Our target is ribonuclease H: MSPEHPEGDYAYTDGSSLENANPNGGPGGVGVHARINGEIKEWGIGYHKTTNNRMEIRAVIFILEQFEEPTKITVFTDSQYTIDAITKWIHGWKRNNWITGAGLPVKNKDLFEKLDALMKLHDVTLSKVKGHSGIPGNEAADKLAGDAARAPTMDDEGFIPPSQQPKPPPGYTPWWKQRKK

We start from this 67-residue minibinder: MEPEIIEVITEDGSVYHVIQDSDYPNRFFVISQNTGGVDHLTLEVVFEAFPDLSERKRRELRRLASR

This is the structural model for those sequences.
């Protein structure tokens, strides 16, 4: 049984990465299959150096950026990381000024700040879809992302390879070294 | 794709979920269930943060990181 589409606007989003474990990043892609005002629209955007997680986040950002006015839309993703980050983890990040317990900036803060703003601007229902589930919209987004990853055209602004990540301030004590009762 | 969650309960009763980062196999998200805080740590630092992990969980984390 295929999941039912909502009656209004919706989008299936997916991210892909060809060299996901590469510490300097690798080619990736964003894929979107959407119904907007009754019309099916599709996008594939390839990025030269990025990660799978960044592509998953950027796919949601991309569809929300296509609207010039606040809109109601259901966005599907198979990225539990994206869902958990924007619906749960972000609250703690904001309270702690986007610094982790290890004293480092939160990974992908640049994208999550942008996504958070878009989530406040629009009336978004962010729903989980199981990857490779046979759902046509999800399969379309997956193919678009993969094809785009094989033909990158964009730079992922804000991507910082792991080898260039900042270090904690001198004298910083991680929470696990402070942990007592 | 559902990530495997490894639950860690520390001596003081704090509960953490440890989830491998699909982007970097040797890195893990460490999520406090008490505060919602999230860290992104290498395997070595995870062992440093949770020195009392059972050998079974240590073996499981090493297996995940070695993929």
């Amino acid at each position: 049984m295929s999941p039912e589409h909502p009656e209004g606007d919706y989008a299936y989003t997916d991210g892909s990465s060809l060299e996901n474990a590469n510490p300097n990043g690798g080619p990736g892609g964003v894929g979107v299959h959407a119904r907007i005002n009754g019309e099916i629209k599709e996008w594939g955007i390839g990025y030269h150096k990025t990660t799978n997680n960044r592509m998953e986040i950027r796919a949601v950002i991309f569809i929300l950026e296509q609207f010039e006015e606040p809109t109601k839309i259901t966005v599907f993703t198979d990225s539990q990381y994206t869902i958990d980050a924007i619906t749960k983890w972000i609250h703690g990040w904001k309270r702690n000024n986007w610094i982790t317990g290890a004293g480092l900036p939160v990974k992908n803060k640049d994208l999550f700040e942008k996504l958070d703003a878009l989530m406040k601007l629009h009336d978004v229902t962010l729903s989980k879809v199981k990857g490779h589930s046979g759902i046509p919209g999800n399969e379309a987004a997956d193919k678009l992302a993969g094809d785009a990853a094989r033909a990158p055209t964009m730079d992922d602004e804000g991507f910082i390879p792991p080898s260039q990540q900042p270090k904690p301030p001198p004298g910083y004590t991680p929470w696990w070294k402070q942990r007592k009762k | 794709m559902e990530p495997e969650i490894i639950e860690v309960i520390t001596e003081d009763g704090s509960v953490y979920h440890v989830i491998q980062d699909s982007d970097y196999p040797n890195r893990f998200f460490v999520i406090s269930q008490n505060t919602g805080g999230v860290d992104h740590l290498t395997l070595e630092v995870v062992f440093e943060a949770f020195p009392d992990l059972s050998e079974r969980k240590r073996r499981e984390l090493r297996r995940l990181a070695s993929r």

Let's walk across the site. A binder loop, residues 21 to 25, meets a polar patch around the target's N20, T51 and N53. The binder's third and fourth strands lie against target Y81, W89, T100 and K107, while its first helix rests on target W176. Every structure here is computed, and every effect comes from a model's rating of the predicted interface, not from measurement.

We begin with H40->E/A49->W. Binder H40, on the fourth strand, leans on target K107, and A49, in the first helix, touches target W176 and makes a backbone hydrogen bond to R179. Predicted affinity is lower. The model cannot place this candidate reliably; tryptophan may be too big for alanine's spot, though either replacement could be responsible.

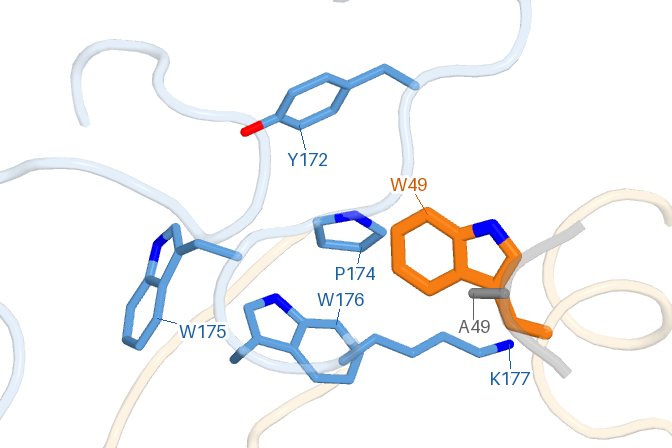
A49->W near target W175 and W176, with the old side chain gray, the new one orange and target residues blue. Each close-up shows one of several predicted models, with close polar atoms joined by dashes; a bond that most other predictions lack is treated as absent in the text.

Next comes Y24->L/L41->S. The loop's Y24 rests against target T51 and P162, and L41, on the fourth strand, against target W176. Computed binding goes down, with no dependable pose. Both side chains shrink, so lost packing is a plausible cause.

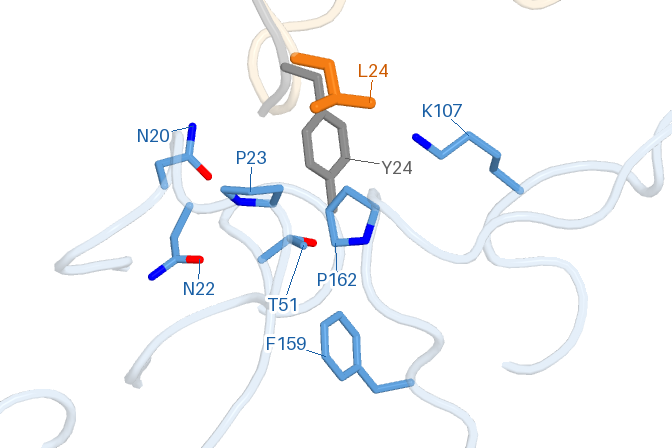
Y24->L beside target T51, F159 and P162.

Now take D23->F/V38->Y. Binder D23 hydrogen-bonds to target T51 and N53 and to the backbone of N52 and N53, while V38 sits against target W89 and W93. The pair is expected to hurt, and the binder's placement becomes uncertain. Phenylalanine cannot make aspartate's hydrogen bonds, and tyrosine may crowd the tryptophans.

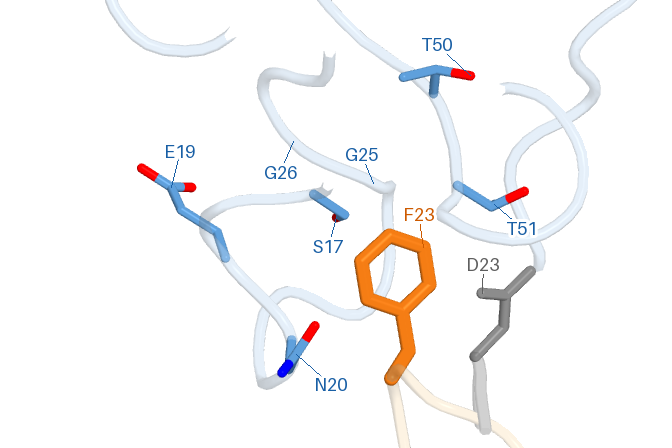
D23->F near target N20 and T51.

In D21->L/E48->I, the loop aspartate starts out hydrogen-bonded to target N53, and the helix glutamate forms a salt bridge with target K177. Predicted affinity is about the same, so we keep the starting design. L21 holds N53 through its backbone and packs against target Y81 and W89, while I48 only grazes W176. That packing may offset the lost salt bridge and the contacts dropped by binder S22, D23 and V38.

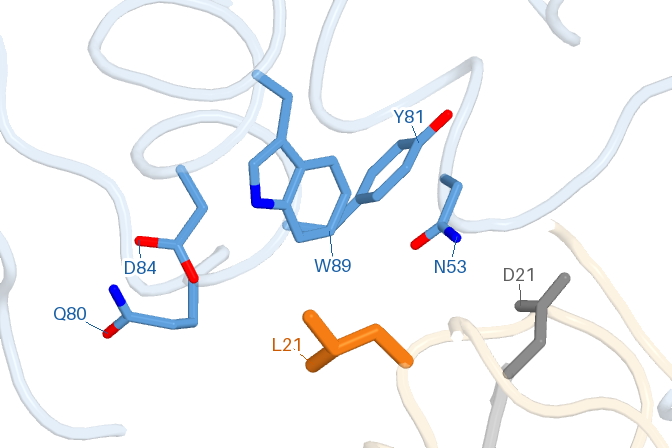
D21->L with target N53, Y81 and W89.

What about S22->V/Y24->N? Binder S22 makes a backbone hydrogen bond to target N20, and Y24 touches target T51 and P162. This candidate is inferior by the score. With no trustworthy pose, we can only suspect a changed loop shape or the missing ring.

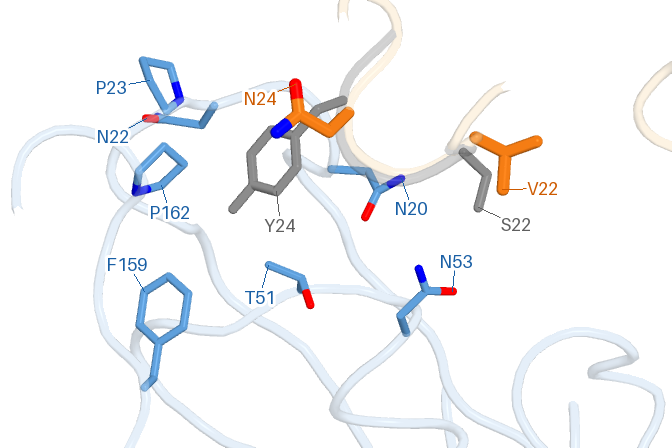
S22->V/Y24->N laid onto the earlier design's pose, near target N20, T51 and P162.

D23->Q/V30->F changes the aspartate that grips target T51, N52 and N53, and a third-strand valine that just brushes target W175. Predicted affinity is lower, and the complex is poorly defined. Glutamine can hydrogen-bond, but it is longer and uncharged, and may fit that patch less well; the bulkier F30 could also contribute.

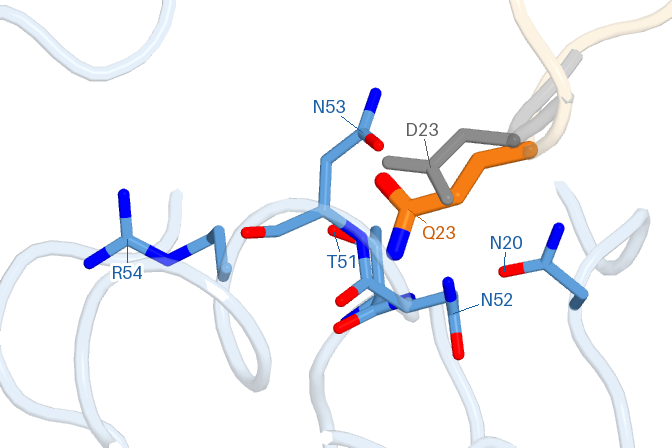
D23->Q laid onto the earlier design's pose, beside target T51, N52 and N53.

Consider E2->D/D21->L. Binder E2, near the chain's start, forms a salt bridge with target K128, and D21 bonds to target N53. Computed binding goes down, and no clear pose emerges. Since L21 is tolerated alongside I48, the shorter acid at position 2 may be the cause, or leucine's effect may depend on its partner.

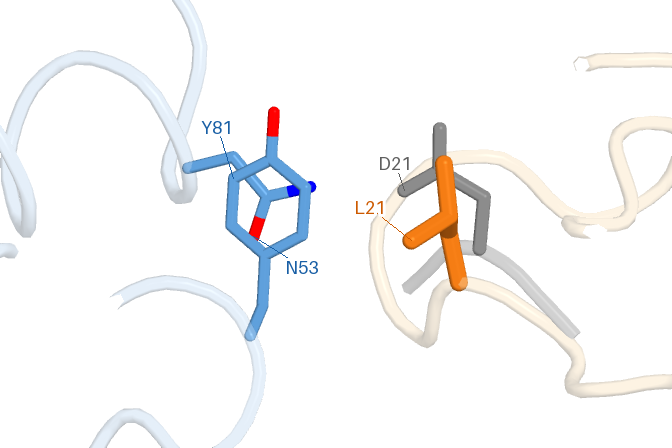
D21->L laid onto the earlier design's pose, next to target N53 and Y81.

F29->W alters a third-strand ring that lies against target Y81. This replacement is expected to hurt. The model no longer settles on an arrangement, perhaps because the larger ring lacks room there.

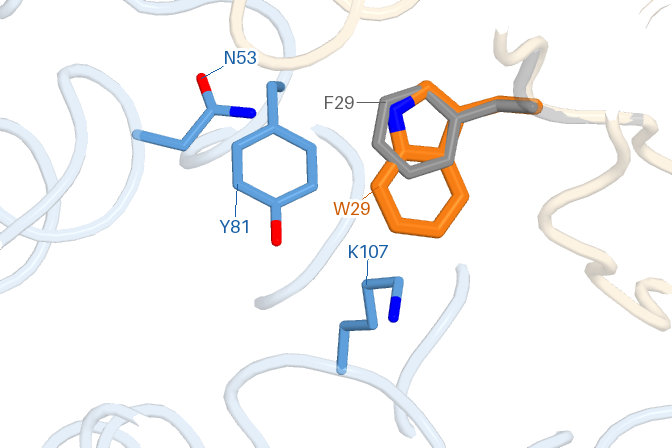
F29->W among target N53, Y81 and K107.

With S22->N/E60->R, we change the serine whose backbone bonds to target N20, and a second-helix glutamate with no lasting target contact. Predicted affinity is higher, and this becomes the working design. Binder N22 keeps the same backbone bond, and R60 finds no steady partner, so the contacts don't explain the gain.

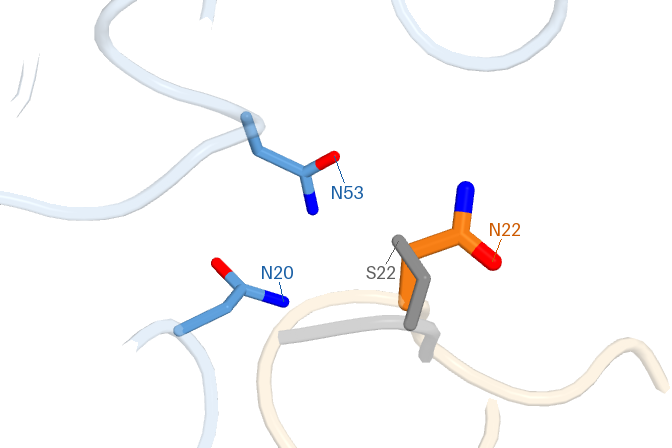
S22->N near target N20 and N53.

On that background comes V38->R, at a fourth-strand valine resting on target W89. Computed binding goes down sharply, leaving no reliable pose. Together with the earlier tyrosine candidate, this suggests that the aromatic patch prefers a compact, nonpolar partner here.

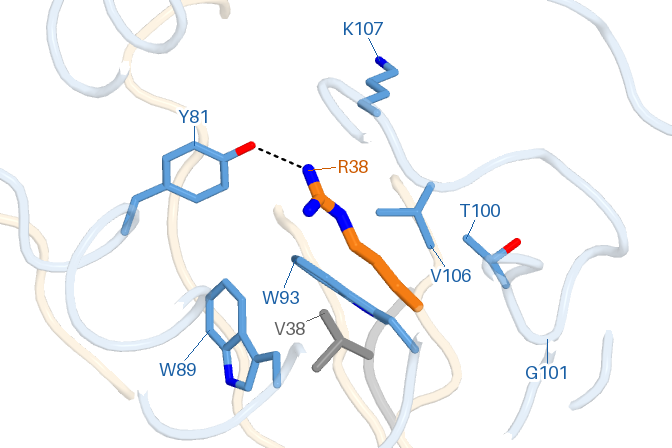
V38->R with target W89, W93 and K107.

Back in the loop, we have D21->E/N22->F. Binder D21 bonds to target N53, and the backbone of binder N22 to target N20. The candidate is far inferior by the score, and its placement is unresolved. Two larger side chains might disturb the loop right beside D23.

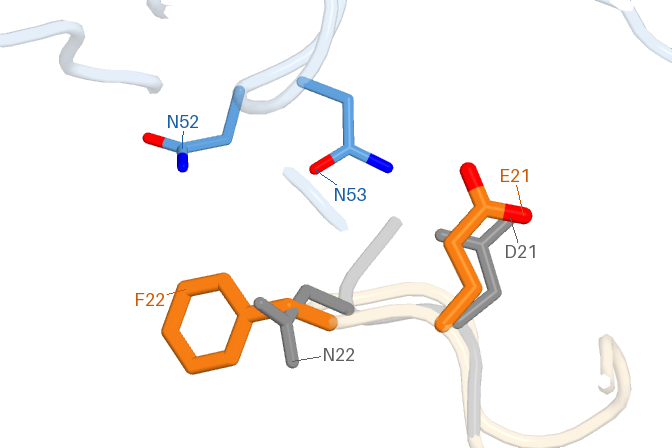
D21->E/N22->F laid onto the earlier design's pose, by target N52 and N53.

R27->E reverses the charge of a third-strand residue that has no consistent contact with the target. Predicted affinity is much higher, and we carry the replacement forward. E27 forms a salt bridge with target K107. The likely reason is that an acid attracts this lysine, whereas arginine would repel it.

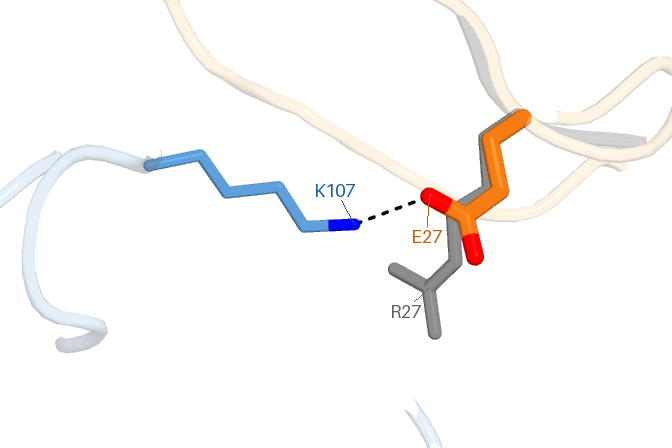
R27->E and target K107.

Now consider Y16->I/Y24->V. Binder Y16, on the second strand, lies against target W175, and Y24 at this stage touches target A21 and P162. The pair is expected to hurt badly. I16 has no stable contact, V24 merely skims target K107 and P162, and binder D23 loses a backbone bond to target A21. These shorter side chains probably cannot reach the surfaces the rings cover.

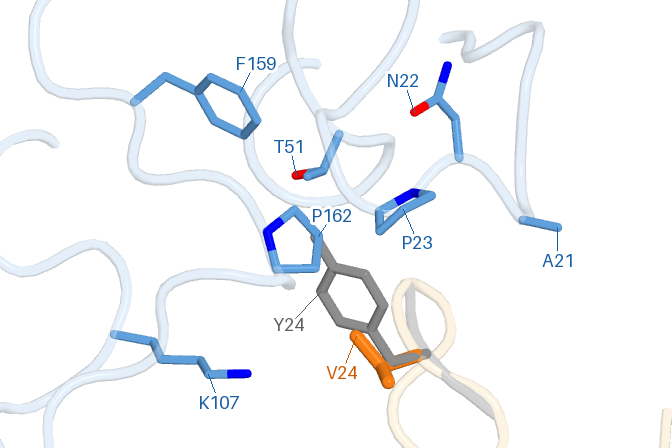
Y24->V near target A21, K107 and P162.

Y24->K/H40->W changes that same tyrosine, on target A21 and P162, and the histidine that now both touches and hydrogen-bonds to target K107. Computed binding goes down steeply. K24 keeps only P162, and binder D23 again loses its bond to A21. W40 packs against target W93, T100, V106 and K107, but without the hydrogen bond. Apparently the extra packing does not repay what is lost.

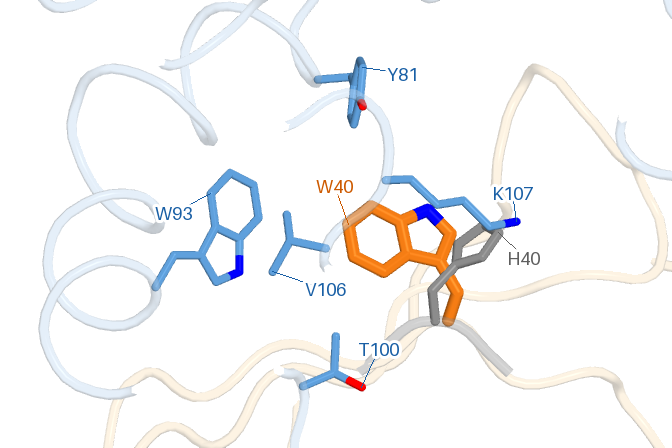
H40->W among target W93, T100, V106 and K107.

Q33->L concerns a binder loop residue with no regular partner on the target. Predicted affinity is essentially unchanged, and the working design keeps glutamine. Leucine finds no partner either, which probably explains the indifference.

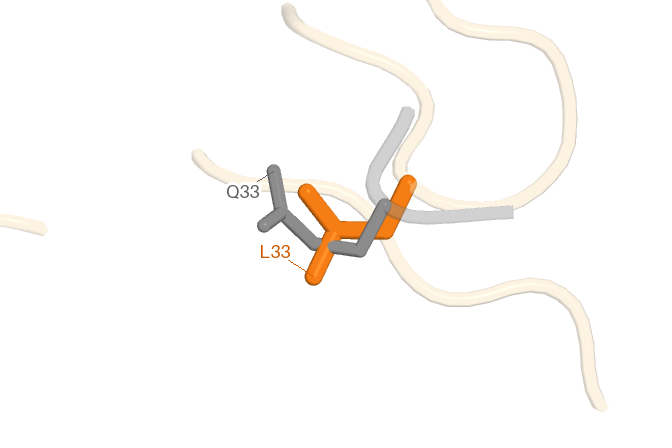
Q33->L, with no target residue close enough to draw.

In H40->Q/V45->Q, the histidine is bonded to target K107, and the first-helix valine touches target W176. Computed binding goes up, and we keep both replacements. Q40 only brushes target T100 and K107, while Q45 still lies against W176. Elsewhere, binder Y24 gains packing with target K107, as does D39 with T100, and binder E48 hydrogen-bonds to W176. The loop's D23, Y24 and P25 let go of target A21. A small resettling of the interface may explain the gain, but we cannot credit either replacement alone.

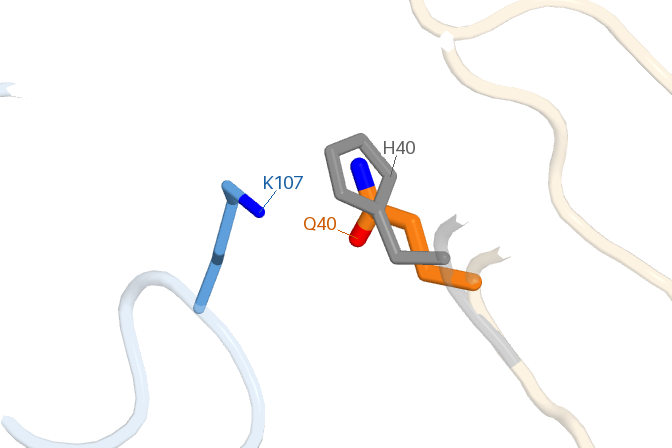
H40->Q beside target K107.

That candidate is the best overall. It carries S22->N/R27->E/H40->Q/V45->Q/E60->R, its modelled interface is confident, and its predicted affinity is far higher than the starting design's.

Here is its sequence: MEPEIIEVITEDGSVYHVIQDNDYPNEFFVISQNTGGVDQLTLEQVFEAFPDLSERKRRRLRRLASR

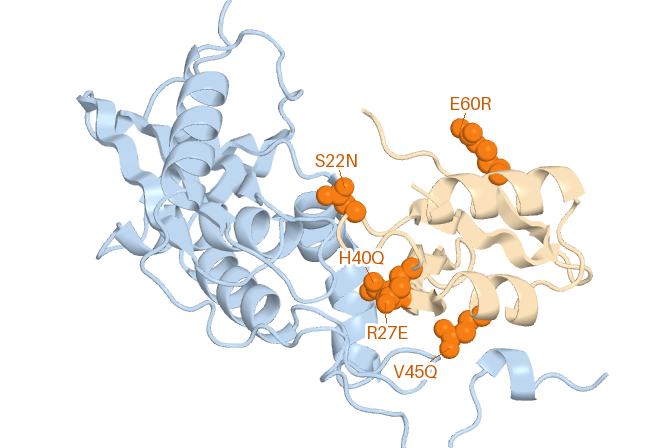
The whole final complex, with the target pale blue, the binder pale orange and side chains that differ from the start as orange spheres.

So what does this target want? The predictions favor an acid at binder position 27, facing target K107, the one gain we can trace to a single replacement. In the loop, they favor aspartate at 23 for target T51, N52 and N53, and tyrosine at 24 against P162, although both are only ever changed in pairs. Small polar residues at 21 and 22 complete that loop, with leucine at 21 tolerated in one pairing.

Against target Y81 and W89, the favored design places F29 and the compact, nonpolar I31 and V38. Binder D39 hydrogen-bonds to target G101 and W175, while Y16, L41, A49 and F50 cover target W175 and W176. Glutamines at 40 and 45 are favored together.

The predictions argue against arginine at 38 and tryptophan at 29 and, less directly, against replacing D23 or removing the rings at 16 and 24. On this surface, a bigger side chain is no promise of higher predicted affinity.